# Binding a helical surface on a transglycosylase SLT domain-containing protein

A surface that mixes hydrophobic side chains with lysines poses a chemical problem: a binder must shield the nonpolar atoms from water while leaving the charges solvated or paired. The helical site on this target, a transglycosylase SLT domain-containing protein, was such a surface, and the starting design was a 66-residue helical minibinder.

Target sequence: MKRFLFLLLILSHSAFANCWNKAAHYYHIDPFLLYAIANVESGMNPYAIGINHDGTRDVGLMQINSSHFPELERKGINENRLMTEPCTSIMVGASILSGMIKVYGYNWEAVGAYNAGLKKENYPKRMVYAHKVWKKYQQLKLAARDKTNW

Starting binder: MTPLEQSDALAKALGYDFQADLESYKGFLKQNPKSPEEREKLAKAFKEFRLEELKAKYAEYLRKKQ

A model of the two together, with the target as the first chain:
Amino acid sequence: MKRFLFLLLILSHSAFANCWNKAAHYYHIDPFLLYAIANVESGMNPYAIGINHDGTRDVGLMQINSSHFPELERKGINENRLMTEPCTSIMVGASILSGMIKVYGYNWEAVGAYNAGLKKENYPKRMVYAHKVWKKYQQLKLAARDKTNW
Amino acid sequence: MTPLEQSDALAKALGYDFQADLESYKGFLKQNPKSPEEREKLAKAFKEFRLEELKAKYAEYLRKKQ
Repeated sequence: MKRFLFLLLILSHSAFANCWNKAAHYYHIDPFLLYAIANVESGMNPYAIGINHDGTRDVGLMQINSSHFPELERKGINENRLMTEPCTSIMVGASILSGMIKVYGYNWEAVGAYNAGLKKENYPKRMVYAHKVWKKYQQLKLAARDKTNW
Repeated sequence: MTPLEQSDALAKALGYDFQADLESYKGFLKQNPKSPEEREKLAKAFKEFRLEELKAKYAEYLRKKQ
């Protein structure tokens, strides 16, 4: 019984790893960057829900803001799917980051915009957030290097 | 007490090295070269944002102890 549950968890993690690479390949984003964002946003919790001061919600693994929900609903992606389908959350999050990259280029300010948006006055907030992601990203790259001895 | 001193005191109570994180942030900013004035503005904003986060975390810490 416990061995089967352990194997199911391992298989689920392998499928989860494929979602990162799939989203990364599709949007031309480093998969470690997407993983770092998920870590910063939700602590890797696919059921995370944040309530913002303006009454909006951040939902799921990638903390997708409810301002995106009308557009996502038109694509058949509802809030429940963002929580119960981590791959959908990853793909939507990567799409949002890709949009920021189109504005700023492939750089750390684009990463900051994932959280703090595009308003000129939010530049300091973008860079503080980007630094949080950068720290996690460096940790992940070092850990991957040590295991593979690359 | 200055915001930096408040942040350092709260961080120490929570087991977090605020000064190291600030130096990490300053090093990170060098990857996007800006004027020294712009980097100083960003360092000031960092201290303000982290102070507010530390206050919130410390309040939560105290609630858990009750």

All structures and changes in binding described here were computed, not measured. Each variant was made from the best design so far, the incumbent, and compared with it.

## The helix pair over target Tyr123 to Lys135

With p.Ser24Leu/p.Tyr25Gly/p.Leu42Val, binding was predicted to be far poorer. On the binder's second helix, Ser24 had hydrogen-bonded to target His131, while Tyr25 lay against target Met127, Val128 and His131 and made a backbone hydrogen bond to that histidine. Leu42, on the third helix, had covered target Tyr123, Pro124 and Met127. The variant could not be placed reliably, and the effects of its substitutions could not be separated.

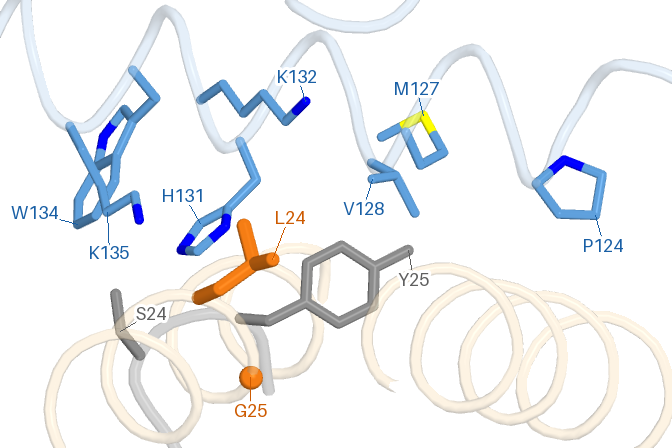
Binder p.Tyr25Gly/p.Ser24Leu laid onto the incumbent's pose near target Met127, Val128 and His131, with old side chains gray, new ones orange and target residues blue. These views use one predicted model apiece and draw its polar contacts as dashes; some don't hold up in repeat predictions, and the text doesn't count them.

Upon p.Leu42Val alone, the modelled complex formed far less readily. Leucine's fit against target Tyr123, Pro124 and Met127 gave way to no dependable arrangement. Valine is shorter, branches next to the backbone and favors helices less, so hydrophobicity without the reach or shape was probably insufficient.

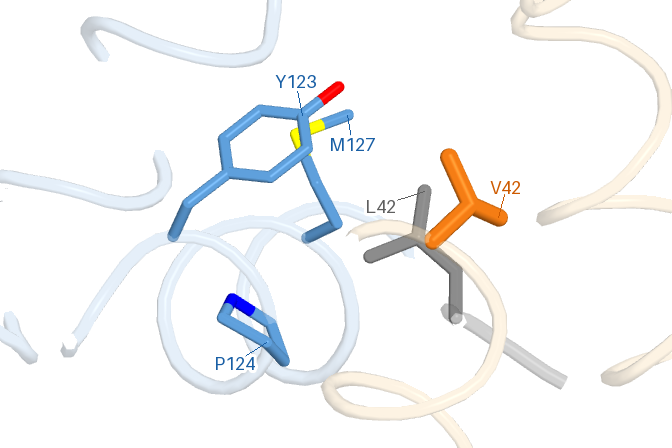
Binder p.Leu42Val laid onto the incumbent's pose beside target Tyr123, Pro124 and Met127.

The combination p.Asp21His/p.Phe28Tyr/p.Arg50Pro appeared to impair predicted binding. Binder Asp21 had formed a salt bridge with target Lys135, and binder Phe28 had nestled among target Trp108, Met127, Ala130, His131 and Trp134. The variant docked differently: its His21 met target Trp20, Phe32 and Tyr35, and its Tyr28 lay against target Asn21 and His25, hydrogen-bonding to the latter. Its Pro50, replacing an arginine near target Lys132, grazed target Trp108. A lost charge pair, an added hydroxyl or a proline within a helix could each have disfavored the original pose.

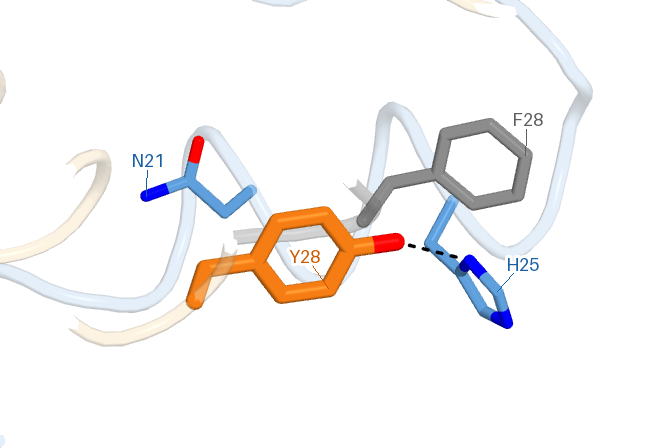
Binder p.Phe28Tyr near target Asn21 and His25, with the old binder laid onto the new pose.

With p.Leu29Pro/p.Leu42Pro/p.Ala45Gly, binding was expected to be much poorer. Binder Leu29 had only brushed target Met127, whereas Leu42 and Ala45 both rested on target Pro124. No credible pose remained. Proline interrupts helical hydrogen bonding and glycine loosens the backbone, so both helices may have suffered.

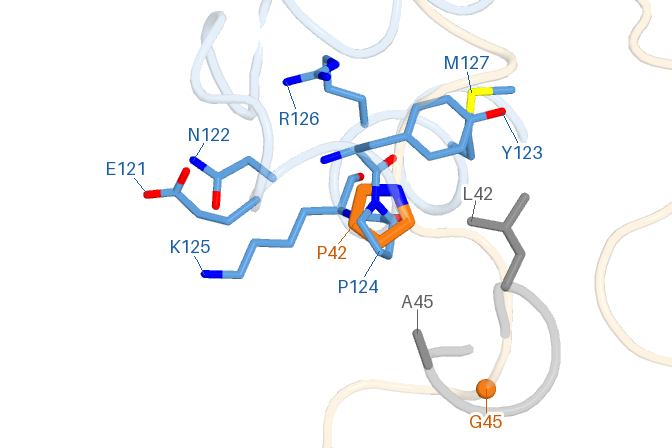
Binder p.Leu42Pro/p.Ala45Gly laid onto the incumbent's pose along target Glu121 to Met127.

Upon p.Leu42His, the complex was predicted to form less readily. Histidine kept leucine's contacts with target Tyr123 and Pro124 but lost Met127. Its polar ring was presumably a poorer match for this largely nonpolar patch.

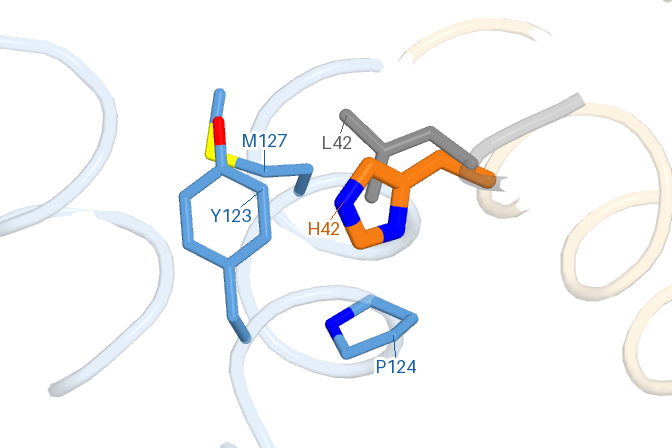
Binder p.Leu42His beside target Tyr123, Pro124 and Met127.

The combination p.Asp21Ser/p.Asn32Phe/p.Leu42Met appeared to weaken computed binding. Binder Met42 retained leucine's partners, and Phe32 settled against target Met127, which asparagine had scarcely reached. Binder Ser21, however, merely skimmed target His131 and Lys135. Loss of the salt bridge was a plausible cause, though it was not isolated.

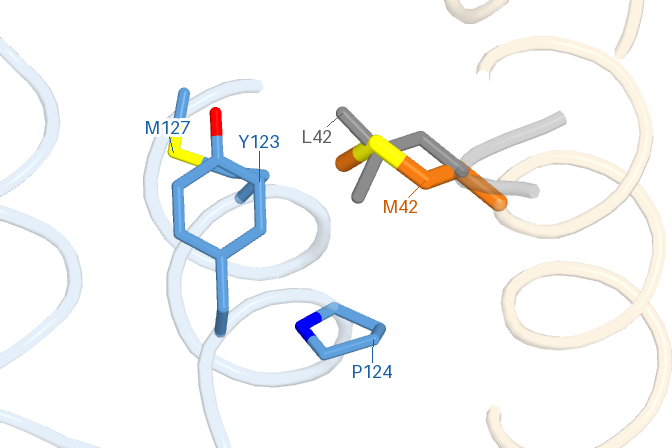
Binder p.Leu42Met beside target Tyr123, Pro124 and Met127.

## The binder's periphery and aromatic center

With p.Lys47Ile, binding was predicted to be better, and this variant became the incumbent. Neither side chain made lasting contact with the target, so the contacts did not explain the gain.

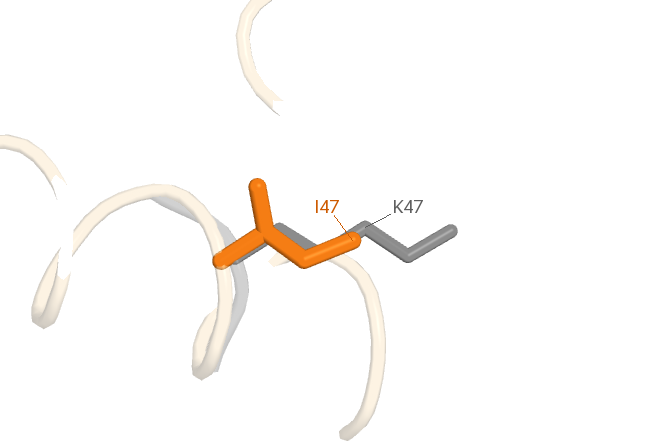
Binder p.Lys47Ile, with no target residue close enough to be drawn.

Upon p.Ala13Glu/p.Phe28Ile/p.Phe49Glu, the modelled complex formed far less readily, with no trustworthy pose. Binder Ala13 had made no steady contact, but Phe28 had occupied the patch between target Trp108 and Trp134, and binder Phe49 had covered target Pro124, Lys125 and Val128. Removing a broad ring from the first patch or pressing a carboxylate onto the second could have been costly.

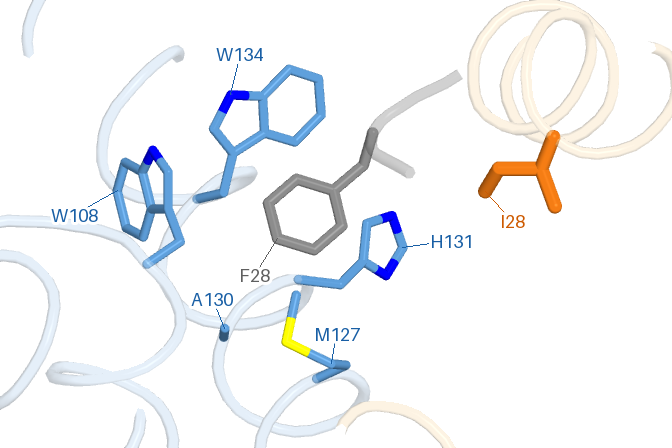
Binder p.Phe28Ile laid onto the incumbent's pose among target Trp108, Met127, Ala130, His131 and Trp134.

The substitution p.Tyr25Gln appeared to impair predicted binding severely. Tyrosine's packing against target Met127, Val128 and His131 and its backbone hydrogen bond dwindled to a glancing touch on His131. Elsewhere, binder Gln31 gained a hydrogen bond to target Trp134, and binder Asn32 and Phe46 came to rest on target Met127. These additions apparently could not replace the surface buried by the ring.

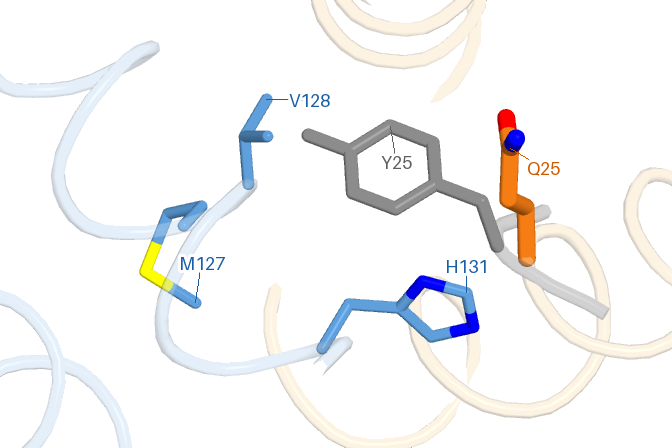
Binder p.Tyr25Gln beside target Met127, Val128 and His131.

With p.Tyr25Ser/p.Phe49Gln/p.Arg50Asn, binding was expected to be far poorer, and no convincing complex emerged. Removing binder Arg50 from beside target Lys132 and Lys135 might have eased repulsion. Any such benefit was probably outweighed by exchanging the aromatic rings around target Val128 for polar groups.

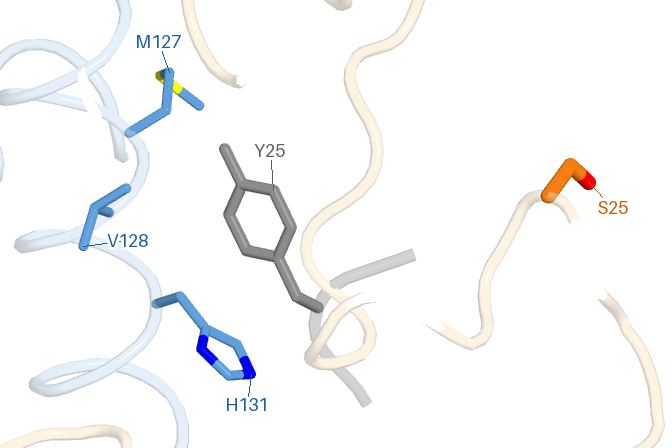
Binder p.Tyr25Ser laid onto the incumbent's pose beside target Met127, Val128 and His131.

## The third helix along target Pro124 and Val128

Upon p.Leu42Met alone, the complex was predicted to form about as readily, and leucine stayed. In this incumbent, leucine contacted target Tyr123 and Pro124, and methionine also reached Met127 without clear benefit. A flexible nonpolar chain thus seemed acceptable, which suggested that the earlier setback involving methionine came from binder position 21 or 32.

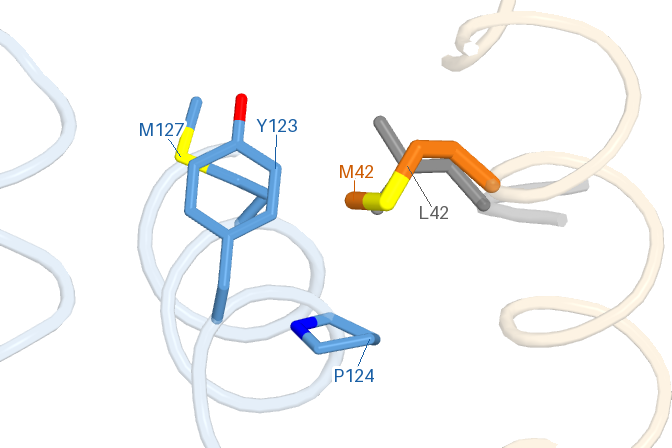
Binder p.Leu42Met with target Tyr123, Pro124 and Met127.

The substitution p.Phe49Ile appeared to improve computed binding greatly and was carried forward. Isoleucine touched the same target residues as phenylalanine: Pro124, Lys125 and Val128. Meanwhile, binder Arg50 no longer sat near the like charge of target Lys135. The compact side chain may have let the helix seat more comfortably, although its unchanged partners left the reason uncertain.

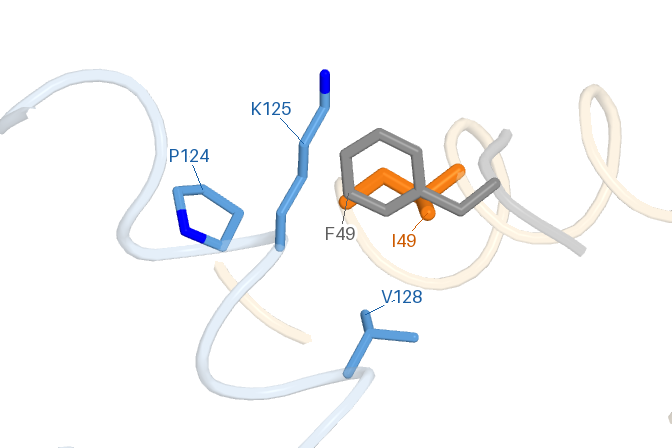
Binder p.Phe49Ile beside target Pro124, Lys125 and Val128.

With p.Ala11Gly/p.Pro33Val/p.Arg50Lys, binding was predicted to be better, and all three entered the incumbent. Binder position 11 remained without steady target contact, while Val33, in a loop, newly brushed target Tyr123 and Met127. Binder Arg50 had by now only grazed target Val128, whereas its replacement approached the like charge of target Lys132. Binder Glu53 also lost its salt bridge to that target lysine. These contacts did not account for the gain, and no single substitution could be credited.

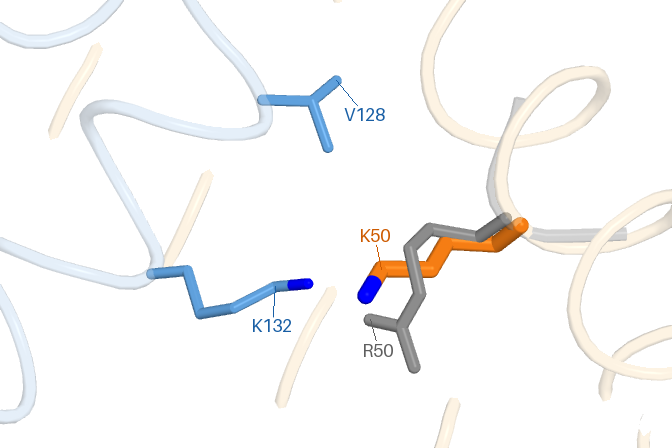
Binder p.Arg50Lys near target Val128 and Lys132.

## The second helix at target His131

Upon p.Tyr25Phe, the modelled complex formed about as readily, and tyrosine was retained. Phenylalanine preserved both the packing against target Met127, Val128 and His131 and the backbone hydrogen bond. Set beside the glutamine result, this implied that the ring mattered and the hydroxyl was dispensable.

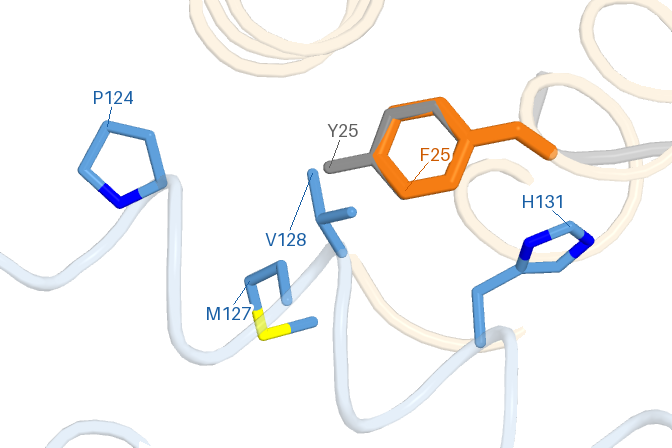
Binder p.Tyr25Phe beside target Pro124, Met127, Val128 and His131.

The substitution p.Ser24Thr appeared to have little effect on predicted binding and was not adopted. Both residues carry a hydroxyl and both hydrogen-bonded to target His131, so the extra methyl group seemed merely tolerated.

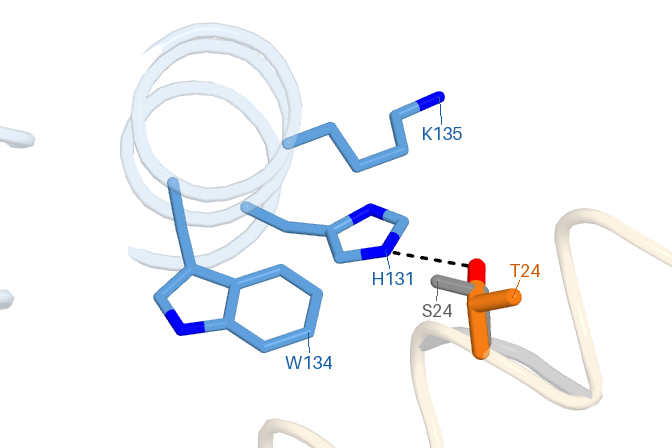
Binder p.Ser24Thr near target His131, Trp134 and Lys135.

## The flanks at target Tyr123 and Lys132

With p.Leu42Phe/p.Lys50Leu/p.Glu53Leu, binding was expected to be far poorer. Binder Phe42 still met target Tyr123, Pro124 and Met127, but binder Glu38 lost its hydrogen bond and packing with Tyr123, and binder Ala45 left Pro124. Binder Leu50 only skimmed target Val128 in place of lysine's approach to target Lys132, and binder Leu53 lost glutamate's faint contact with that lysine. The bulky ring may have propped the helix away, although the new leucines could also have contributed.

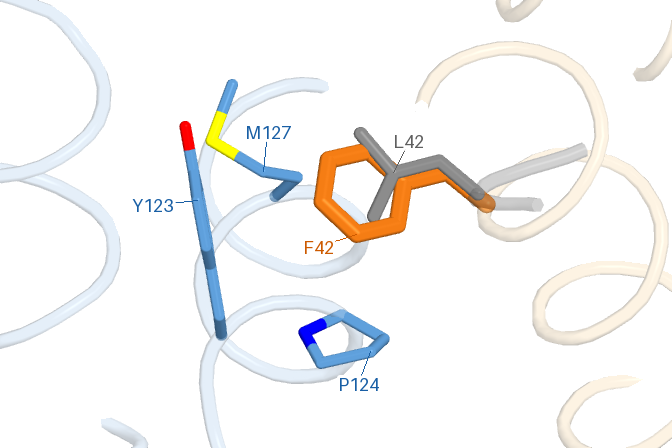
Binder p.Leu42Phe beside target Tyr123, Pro124 and Met127.

## The whole interface

The best design overall carried p.Ala11Gly/p.Pro33Val/p.Lys47Ile/p.Phe49Ile/p.Arg50Lys. It was predicted to bind far better than the start, through a confidently modelled interface.

Final binder: MTPLEQSDALGKALGYDFQADLESYKGFLKQNVKSPEEREKLAKAFIEIKLEELKAKYAEYLRKKQ

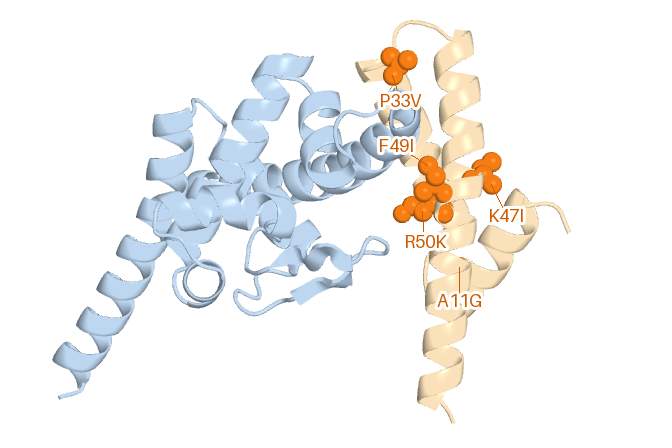
The whole final complex, with the target pale blue, the binder pale orange and side chains that differ from the start as orange spheres.

The predictions favored a nonpolar binder face with side chains sized to each patch. On the second helix, this meant an aromatic ring at position 25, over target Met127, Val128 and His131. Binder Phe28 probably mattered too, although it was never changed alone. On the third helix, leucine or methionine suited position 42, and isoleucine was strongly preferred to phenylalanine at 49, with Ala45 and Phe46 completing the cover over target Pro124 and Val128. Away from the interface, isoleucine was preferred to lysine at 47.

Around this face, the favored models kept binder Asp21 paired with target Lys135, a binder serine or threonine at 24 bonded to target His131, and binder Glu38 against target Tyr123. A salt bridge to target Lys132 was not required. The predictions argued against valine or histidine at binder position 42 and glutamine at 25. Less directly, through combined substitutions, they also disfavored a bulky ring at 42, polar residues at 49, and proline or glycine within the contacting helices.